# Varying a nanobody against a single-stranded DNA-binding protein

The site on this Lactobacillales single-stranded DNA-binding protein posed a mixed chemical problem. Its helices, strands and loops set greasy side chains beside polar and charged ones, so a nanobody had to cover hydrocarbon without stranding groups that need hydrogen bonds. All structures and binding outcomes here were computed, not measured.

Target: MNQFSGIGRVVRQIELIETPQGNNVINNVLAIPKRRNTNEQSADFIPFVVWGKTAELMHQYVKKGHQIGVSGHFQSRHYTNKQEQTVYVVELVVESITFTQSHGSDREDSDLTPESLAELFQ

Starting nanobody: EVQLQASGGGFVQPGGSLRLSCAASGATSSTYAMGWFRQAPGKEREFVSAITVLSRTFHYYADSVKGRFTISRDNSKNTVYLQMNSLRAEDTATYYCAWRSLVLDPDSRAYWGQGTQVTVSS

Predicted complex (target, then binder):
């Protein structure tokens, strides 16, 4: 089984990019609070990628600083470096996104508006 | 898969009240939006009111109905109600109930009921 589920805050401005092959993609970072009470690093910063329709939806409805739930999987890719060593890079591929309410915010509402709600029903 | 049954429409004089209900069946998501849109002949469909169910329940209203309409949910059922008070002629429309999961993935979609007619006329 290869499954990730987590809740974190979007760290960077959300930018939708079209690849040369015509696919939409977002690359960003999810800040997930650490469970331990050590204060040297208050969160894990998990790079993630979102493709296609899910990326379009994220770009339309999610903003930097929003807390979101994500579901997805890890994948690896590799390359050979100058020392002829195999180097693996692990990526979180996001498959679904859920709106949540941030625990670290005094906001009393979700980040949805009547306009964005109307768009979700289209 | 999700089926919606709207009811409670009818004829009422200006200043009167009506209560619409919408029951959803087949809905399995614990995070969702559910609410009401309306469309008068020759006009675009417009947002009226919605509830979002996340970690908390949030209520949303179009500016044109704030203070006159109240949306509520039956906690034991997948049913929402729209209490419409102080009705005006411009509230005359077909009212449509809609449901949508707030989990953003390529397969998610909105579901719509068949609508119920509200006519405000002396």
């Amino acid at each position: 089984m290869n499954q990730f589920s987590g809740i974190g805050r979007v760290v960077r401005q959300i930018e939708l990019i079209e690849t040369p092959q015509g696919n939409n993609v977002i690359n960003n970072v999810l800040a997930i609070p650490k469970r331990r009470n050590t204060n040297e690093q208050s969160a894990d910063f998990i790079p993630f990628v979102v493709w296609g329709k899910t990326a379009e939806l994220m770009h339309q409805y999610v903003k930097k600083g929003h807390q979101i739930g994500v579901s997805g999987h890890f994948q690896s890719r590799h390359y050979t470096n100058k020392q002829e060593q195999t180097v693996y890079v692990v990526e979180l591929v996001v498959e679904s996104i859920t709106f949540t309410q941030s625990h670290g915010s005094d906001r009393e509402d979700s980040d949805l508006t009547p306009e964005s709600l109307a768009e979700l029903f289209q | 898969e999700v089926q919606l049954q709207a009811s409670g429409g009818g004829f009422v004089q200006p200043g009167g009240s009506l209560r619409l209900s919408c029951a959803a069946s087949g809905a399995t998501s614990s995070t969702y939006a559910m609410g009401w849109f309306r469309q008068a002949p020759g006009k675009e469909r417009e947002f009226v009111s919605a509830i979002t169910v996340l970690s908390r329940t949030f209520h949303y209203y179009a500016d044109s109905v704030k203070g006159r309409f109240t949306i509520s949910r039956d906690n034991s059922k997948n049913t929402v109600y729209l209490q419409m008070n102080s009705l005006r002629a411009e509230d005359t429309a077909t009212y449509y109930c809609a449901w949508r999961s707030l989990v953003l993935d390529p397969d998610s979609r909105a579901y719509w009921g068949q609508g119920t007619q509200v006519t405000v006329s002396s």

Numbering runs sequentially along each chain, with no antibody scheme, and residues are the nanobody's unless marked as the target's. Each mutant was compared with the reference, the best design up to that point. The first reference was the starting nanobody, which had no reliable pose on the target.

## 1. A33F and R56H

The mutant with A33F in CDR1 and R56H in CDR2 was predicted to bind more weakly and was dropped. Neither it nor the reference docked convincingly, so contacts could not explain the difference.

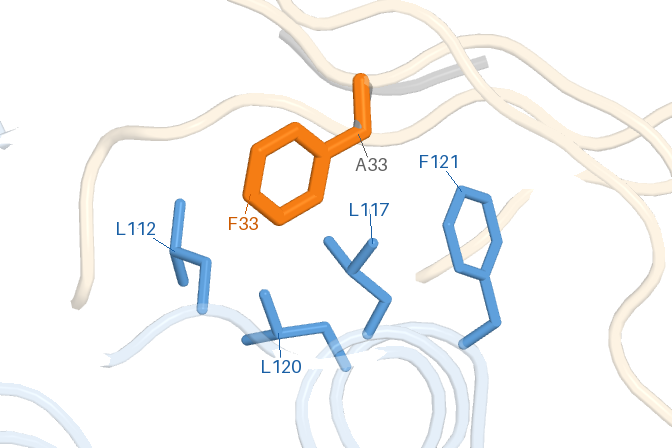
A33F is shown near target L117, L120 and F121, with the old side chain gray, the new one orange and target residues blue. Throughout, dashed lines are the polar contacts of just the one model drawn; some don't hold up in repeat predictions, and the text doesn't count them.

## 2. M34V and F58Y

Combining M34V in CDR1 with F58Y in CDR2 left predicted affinity about the same. A shorter hydrophobic side chain and an added ring hydroxyl left the pose unresolved, and the reference stood.

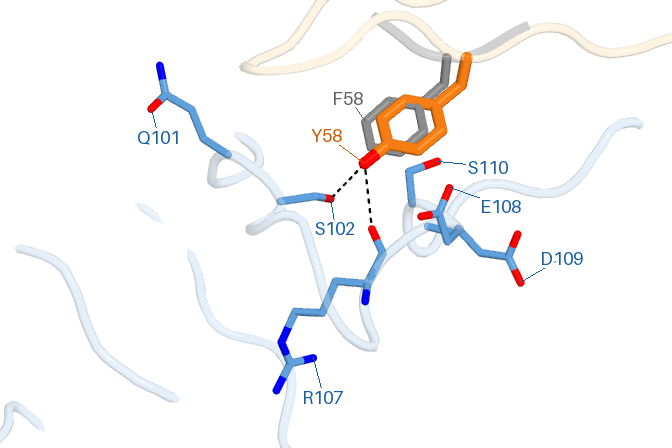
F58Y is shown with target Q101, S102 and R107 to S110.

## 3. M34I and F58Y

M34I with F58Y made little difference to predicted binding. Contacts could now be assigned, with I34 grazing target F121 and Y58 resting against target Q101, but they brought no advantage. Neither change was kept.

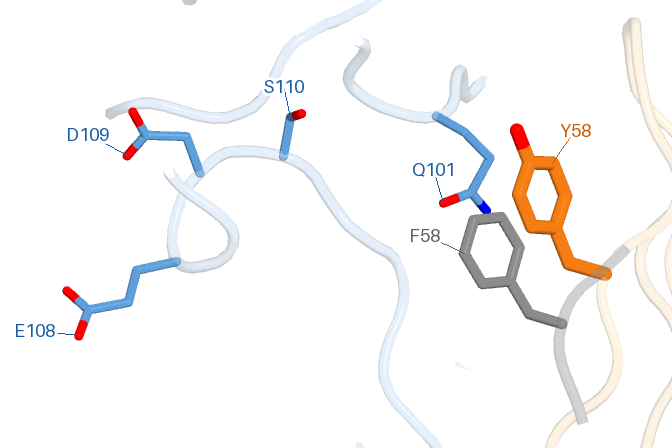
F58Y is shown with target Q101, E108, D109 and S110.

## 4. S55H

S55H in CDR2 was neither favored nor disfavored by the calculation. The histidine lay against target Q101 and hydrogen-bonded to it, but the unsettled reference offered no contacts for comparison. Serine stayed.

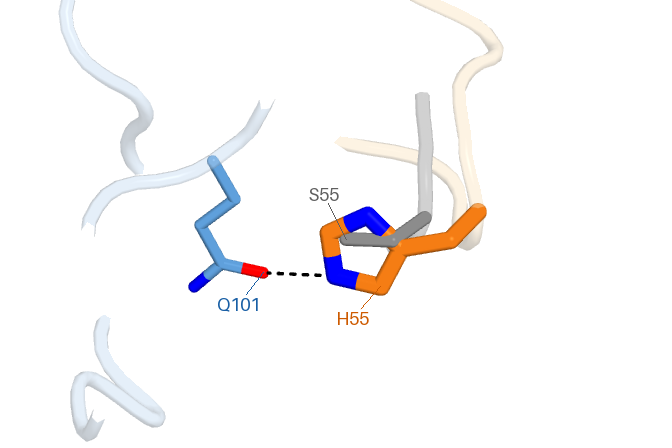
S55H is shown beside target Q101.

## 5. T52Y and L104M

Predicted affinity decreased with T52Y in CDR2 and L104M in CDR3. Without a dependable pose, neither the bulky ring nor the more flexible methionine could be singled out. Both were discarded.

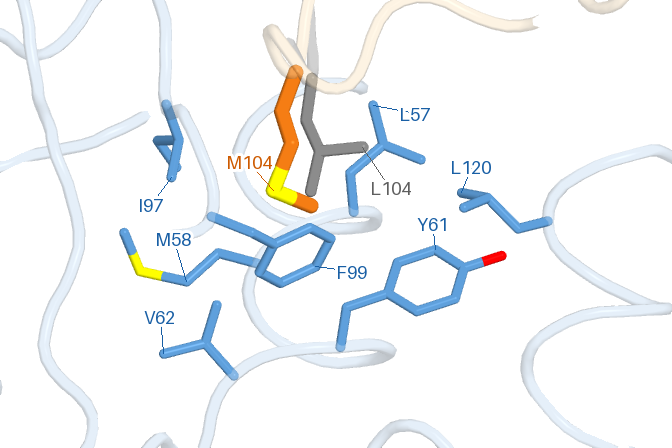
L104M is shown among target residues including L57, I97, F99 and L120.

## 6. A50G

A50G in CDR2 was predicted to boost binding and became the reference. The complex now had a credible pose, with G50 just reaching target L117. So light a contact suggested that the benefit lay in removing a methyl group, perhaps making room for the target's helix.

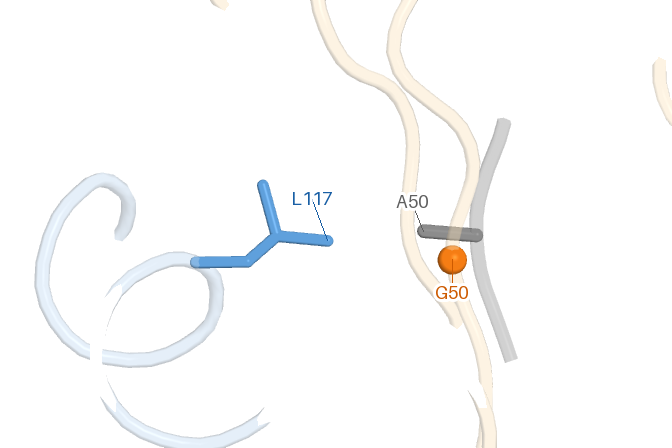
A50G is shown beside target L117.

## 7. G35H

The CDR1 mutant G35H was expected to be a weaker binder and was set aside. G35 had brushed target F121, whereas histidine left no reliable pose. Its ring may have filled space that the phenylalanine needed.

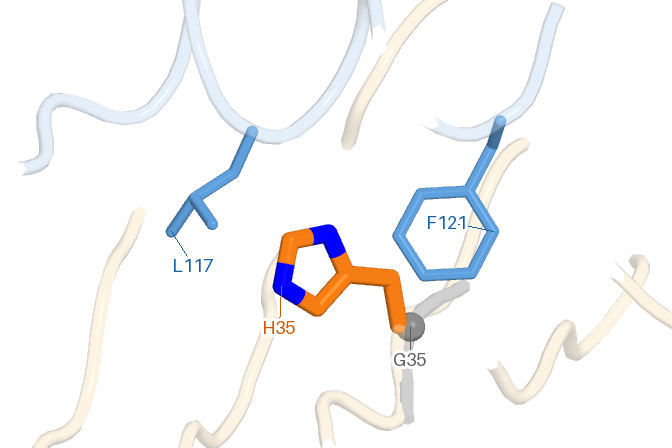
G35H is shown with target L117 and F121.

## 8. L54I and R56S

With L54I and R56S in CDR2, the mutant was predicted to bind more tightly, and both changes were carried forward. L54 had packed against target F99, while I54 lay against target T100 and Q101. R56 had only skimmed target R107 and E108, but S56 hydrogen-bonded to target Q101 through both backbone and side chain. A small hydroxyl plausibly suited that amide, although the two changes were not separated.

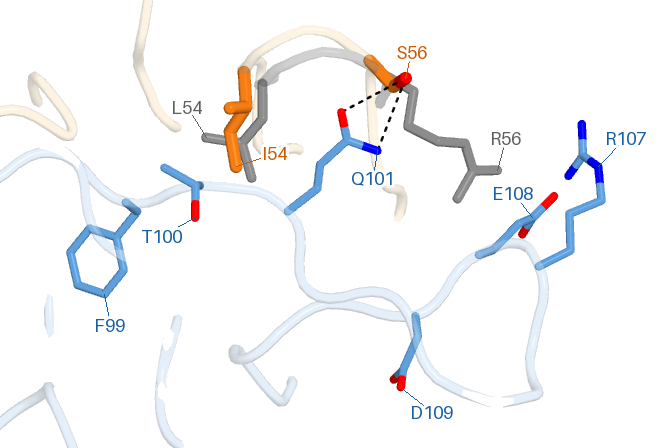
L54I and R56S are shown with target F99 to Q101 and R107 to D109.

## 9. G50E and S56G

G50E together with S56G was strongly disfavored by the calculation and was rejected. No trustworthy pose remained. Glutamate put bulk and charge where glycine had approached the greasy target L117, and G56 lacked the hydroxyl that had bonded to target Q101. Either could have been responsible.

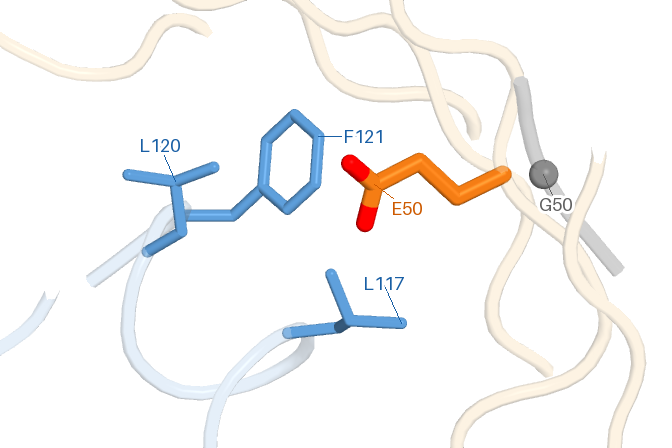
G50E is shown with target L117, L120 and F121.

## 10. T31L

T31L in CDR1 was predicted to diminish binding, so threonine stayed. T31 had lightly touched target T98 and F99, and leucine packed more fully on the former. However, I54 lost target Q101, L104 lost its packing on target I97, and the backbone hydrogen bond between L102 and target F99 disappeared. The local gain apparently disturbed the neighboring loops.

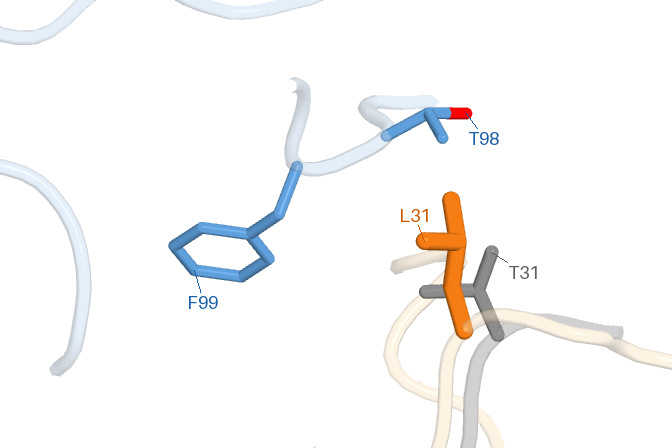
T31L is shown with target T98 and F99.

## 11. R100M and P106D

Predicted affinity increased with R100M and P106D in CDR3, giving a new reference. M100 kept arginine's packing on target L120 and F121 but gave up its hydrogen bond to the target L120 backbone.

Proline had made only glancing contact with target K53, T54 and E95. D106 hydrogen-bonded to the backbone of target K53 and T54 and to the latter's side chain, and its own backbone also engaged target T54. This resembled helix capping, in which aspartate accepts bonds from exposed amides. S108 gained a backbone hydrogen bond to target K53, while L102 lost its bond to target F99. This mutant alone could not apportion the credit.

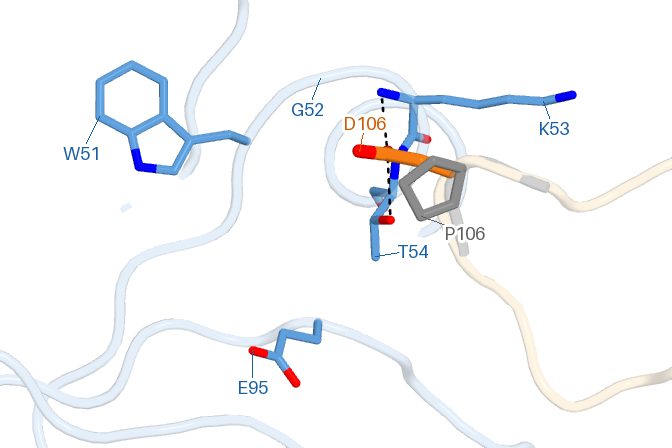
P106D is shown with target W51 to T54 and E95.

## 12. L104T and D105E

The CDR3 mutant carrying L104T and D105E was expected to be a much weaker binder and was dropped. L104 had packed on target L57 and F99 and paired backbones with target I97, while D105 had rested on target S96. The pose became unreliable, perhaps because threonine covered too little hydrophobic surface or because the longer glutamate fitted poorly.

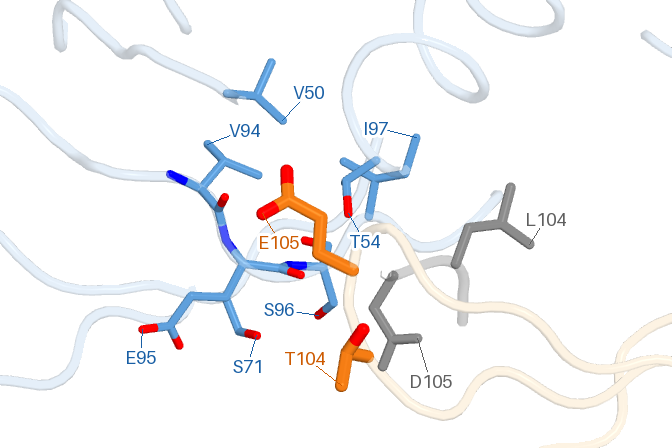
L104T and D105E, laid onto the earlier design's pose, are shown with target residues including T54, E95, S96 and I97.

## 13. S56L and L104D

S56L in CDR2 plus L104D in CDR3 sharply decreased predicted affinity, and the reference stood. The mutant could not be placed with confidence. Both changes were plausible culprits: one removed the hydroxyl serving target Q101, and the other put a carboxylate where leucine had met target L57 and F99.

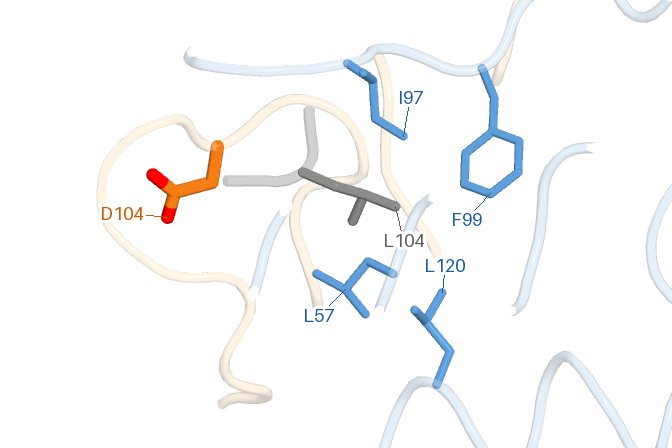
L104D, laid onto the earlier design's pose, is shown with target L57, I97, F99 and L120.

## 14. T31N and F58R

The calculation favored T31N in CDR1 with F58R in CDR2, and this mutant became the reference. T31 had by then been packing on target T98, whereas N31 only grazed target T98 and F99. F58 had lain against target Q101, E108, D109 and S110, and R58 instead formed a salt bridge with target D111. Y60 lost a hydrogen bond to target S110. A positive charge plausibly suited this acidic stretch, but its effect was not isolated.

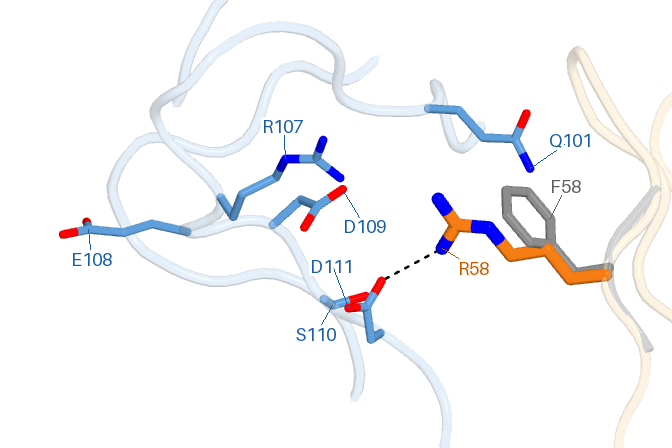
F58R is shown with target Q101 and R107 to D111.

## 15. D106Y and S108D

D106Y and S108D in CDR3 were predicted to diminish binding greatly and were not kept. The pose that had held D106 and S108 against target K53 and T54 was no longer dependable. Tyrosine probably could not reproduce aspartate's compact hydrogen bonding, though S108D may also have contributed.

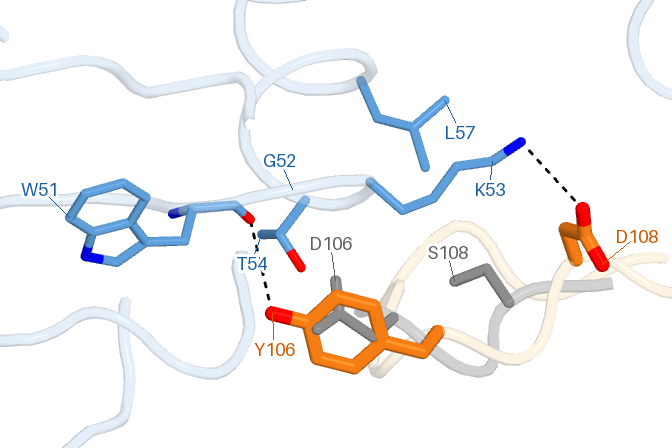
D106Y is shown with target W51 to T54 and L57.

## 16. M100R

The CDR3 reversion M100R was predicted to bind more weakly, so methionine stayed. Arginine still packed on target L120 and F121 and regained its hydrogen bond to the target L120 backbone. That bond apparently did not repay placing a charge against a greasy surface. This single change supported methionine's own contribution.

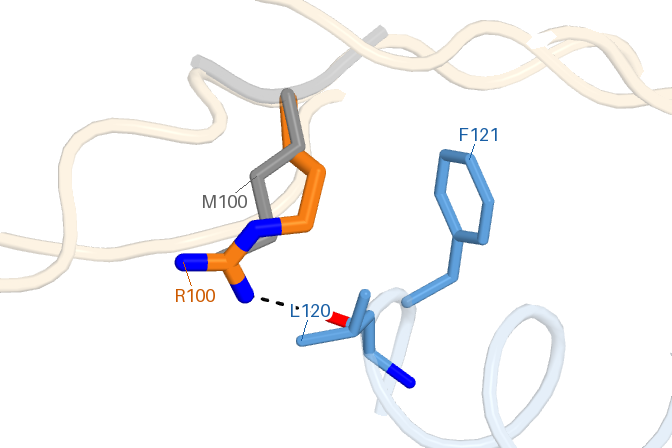
M100R is shown with target L120 and F121.

## The resulting design

Mutant 14 was the best overall, carrying T31N, A50G, L54I, R56S, F58R, R100M and P106D. It had a confidently modelled interface and was predicted to bind far more tightly than the starting nanobody.

Final nanobody: EVQLQASGGGFVQPGGSLRLSCAASGATSSNYAMGWFRQAPGKEREFVSGITVISSTRHYYADSVKGRFTISRDNSKNTVYLQMNSLRAEDTATYYCAWMSLVLDDDSRAYWGQGTQVTVSS

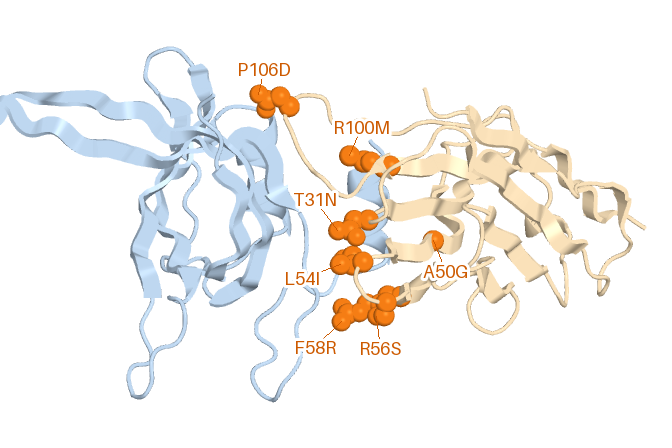
The final complex is shown with the target pale blue, the nanobody pale orange and side chains differing from the start as orange spheres.

## What this target wants

The predictions favored a hydrophobic cradle for the target's P114 to F121 helix. A33, A98, M100, A110 and framework F37 and W112 surrounded target F121, while framework F47 and Y60 covered target L117. Glycine was preferred at 35 and 50, and uncharged methionine over arginine at 100.

Along the target's strand and the adjoining loop, the favored design used hydrophobic I54, L102, V103 and L104, with L104 pairing backbones with target I97. Its polar anchors were small hydroxyls at 55 and 56 for target Q101, a positive charge at 58 for target D111, and aspartate at 106, aided by the S108 backbone, for target K53 and T54.

The calculations argued against histidine at 35 and leucine at 31. With less certainty, since these changes came in pairs, they also disfavored glutamate at 50, polar residues at 104, and giving up S56 or D106.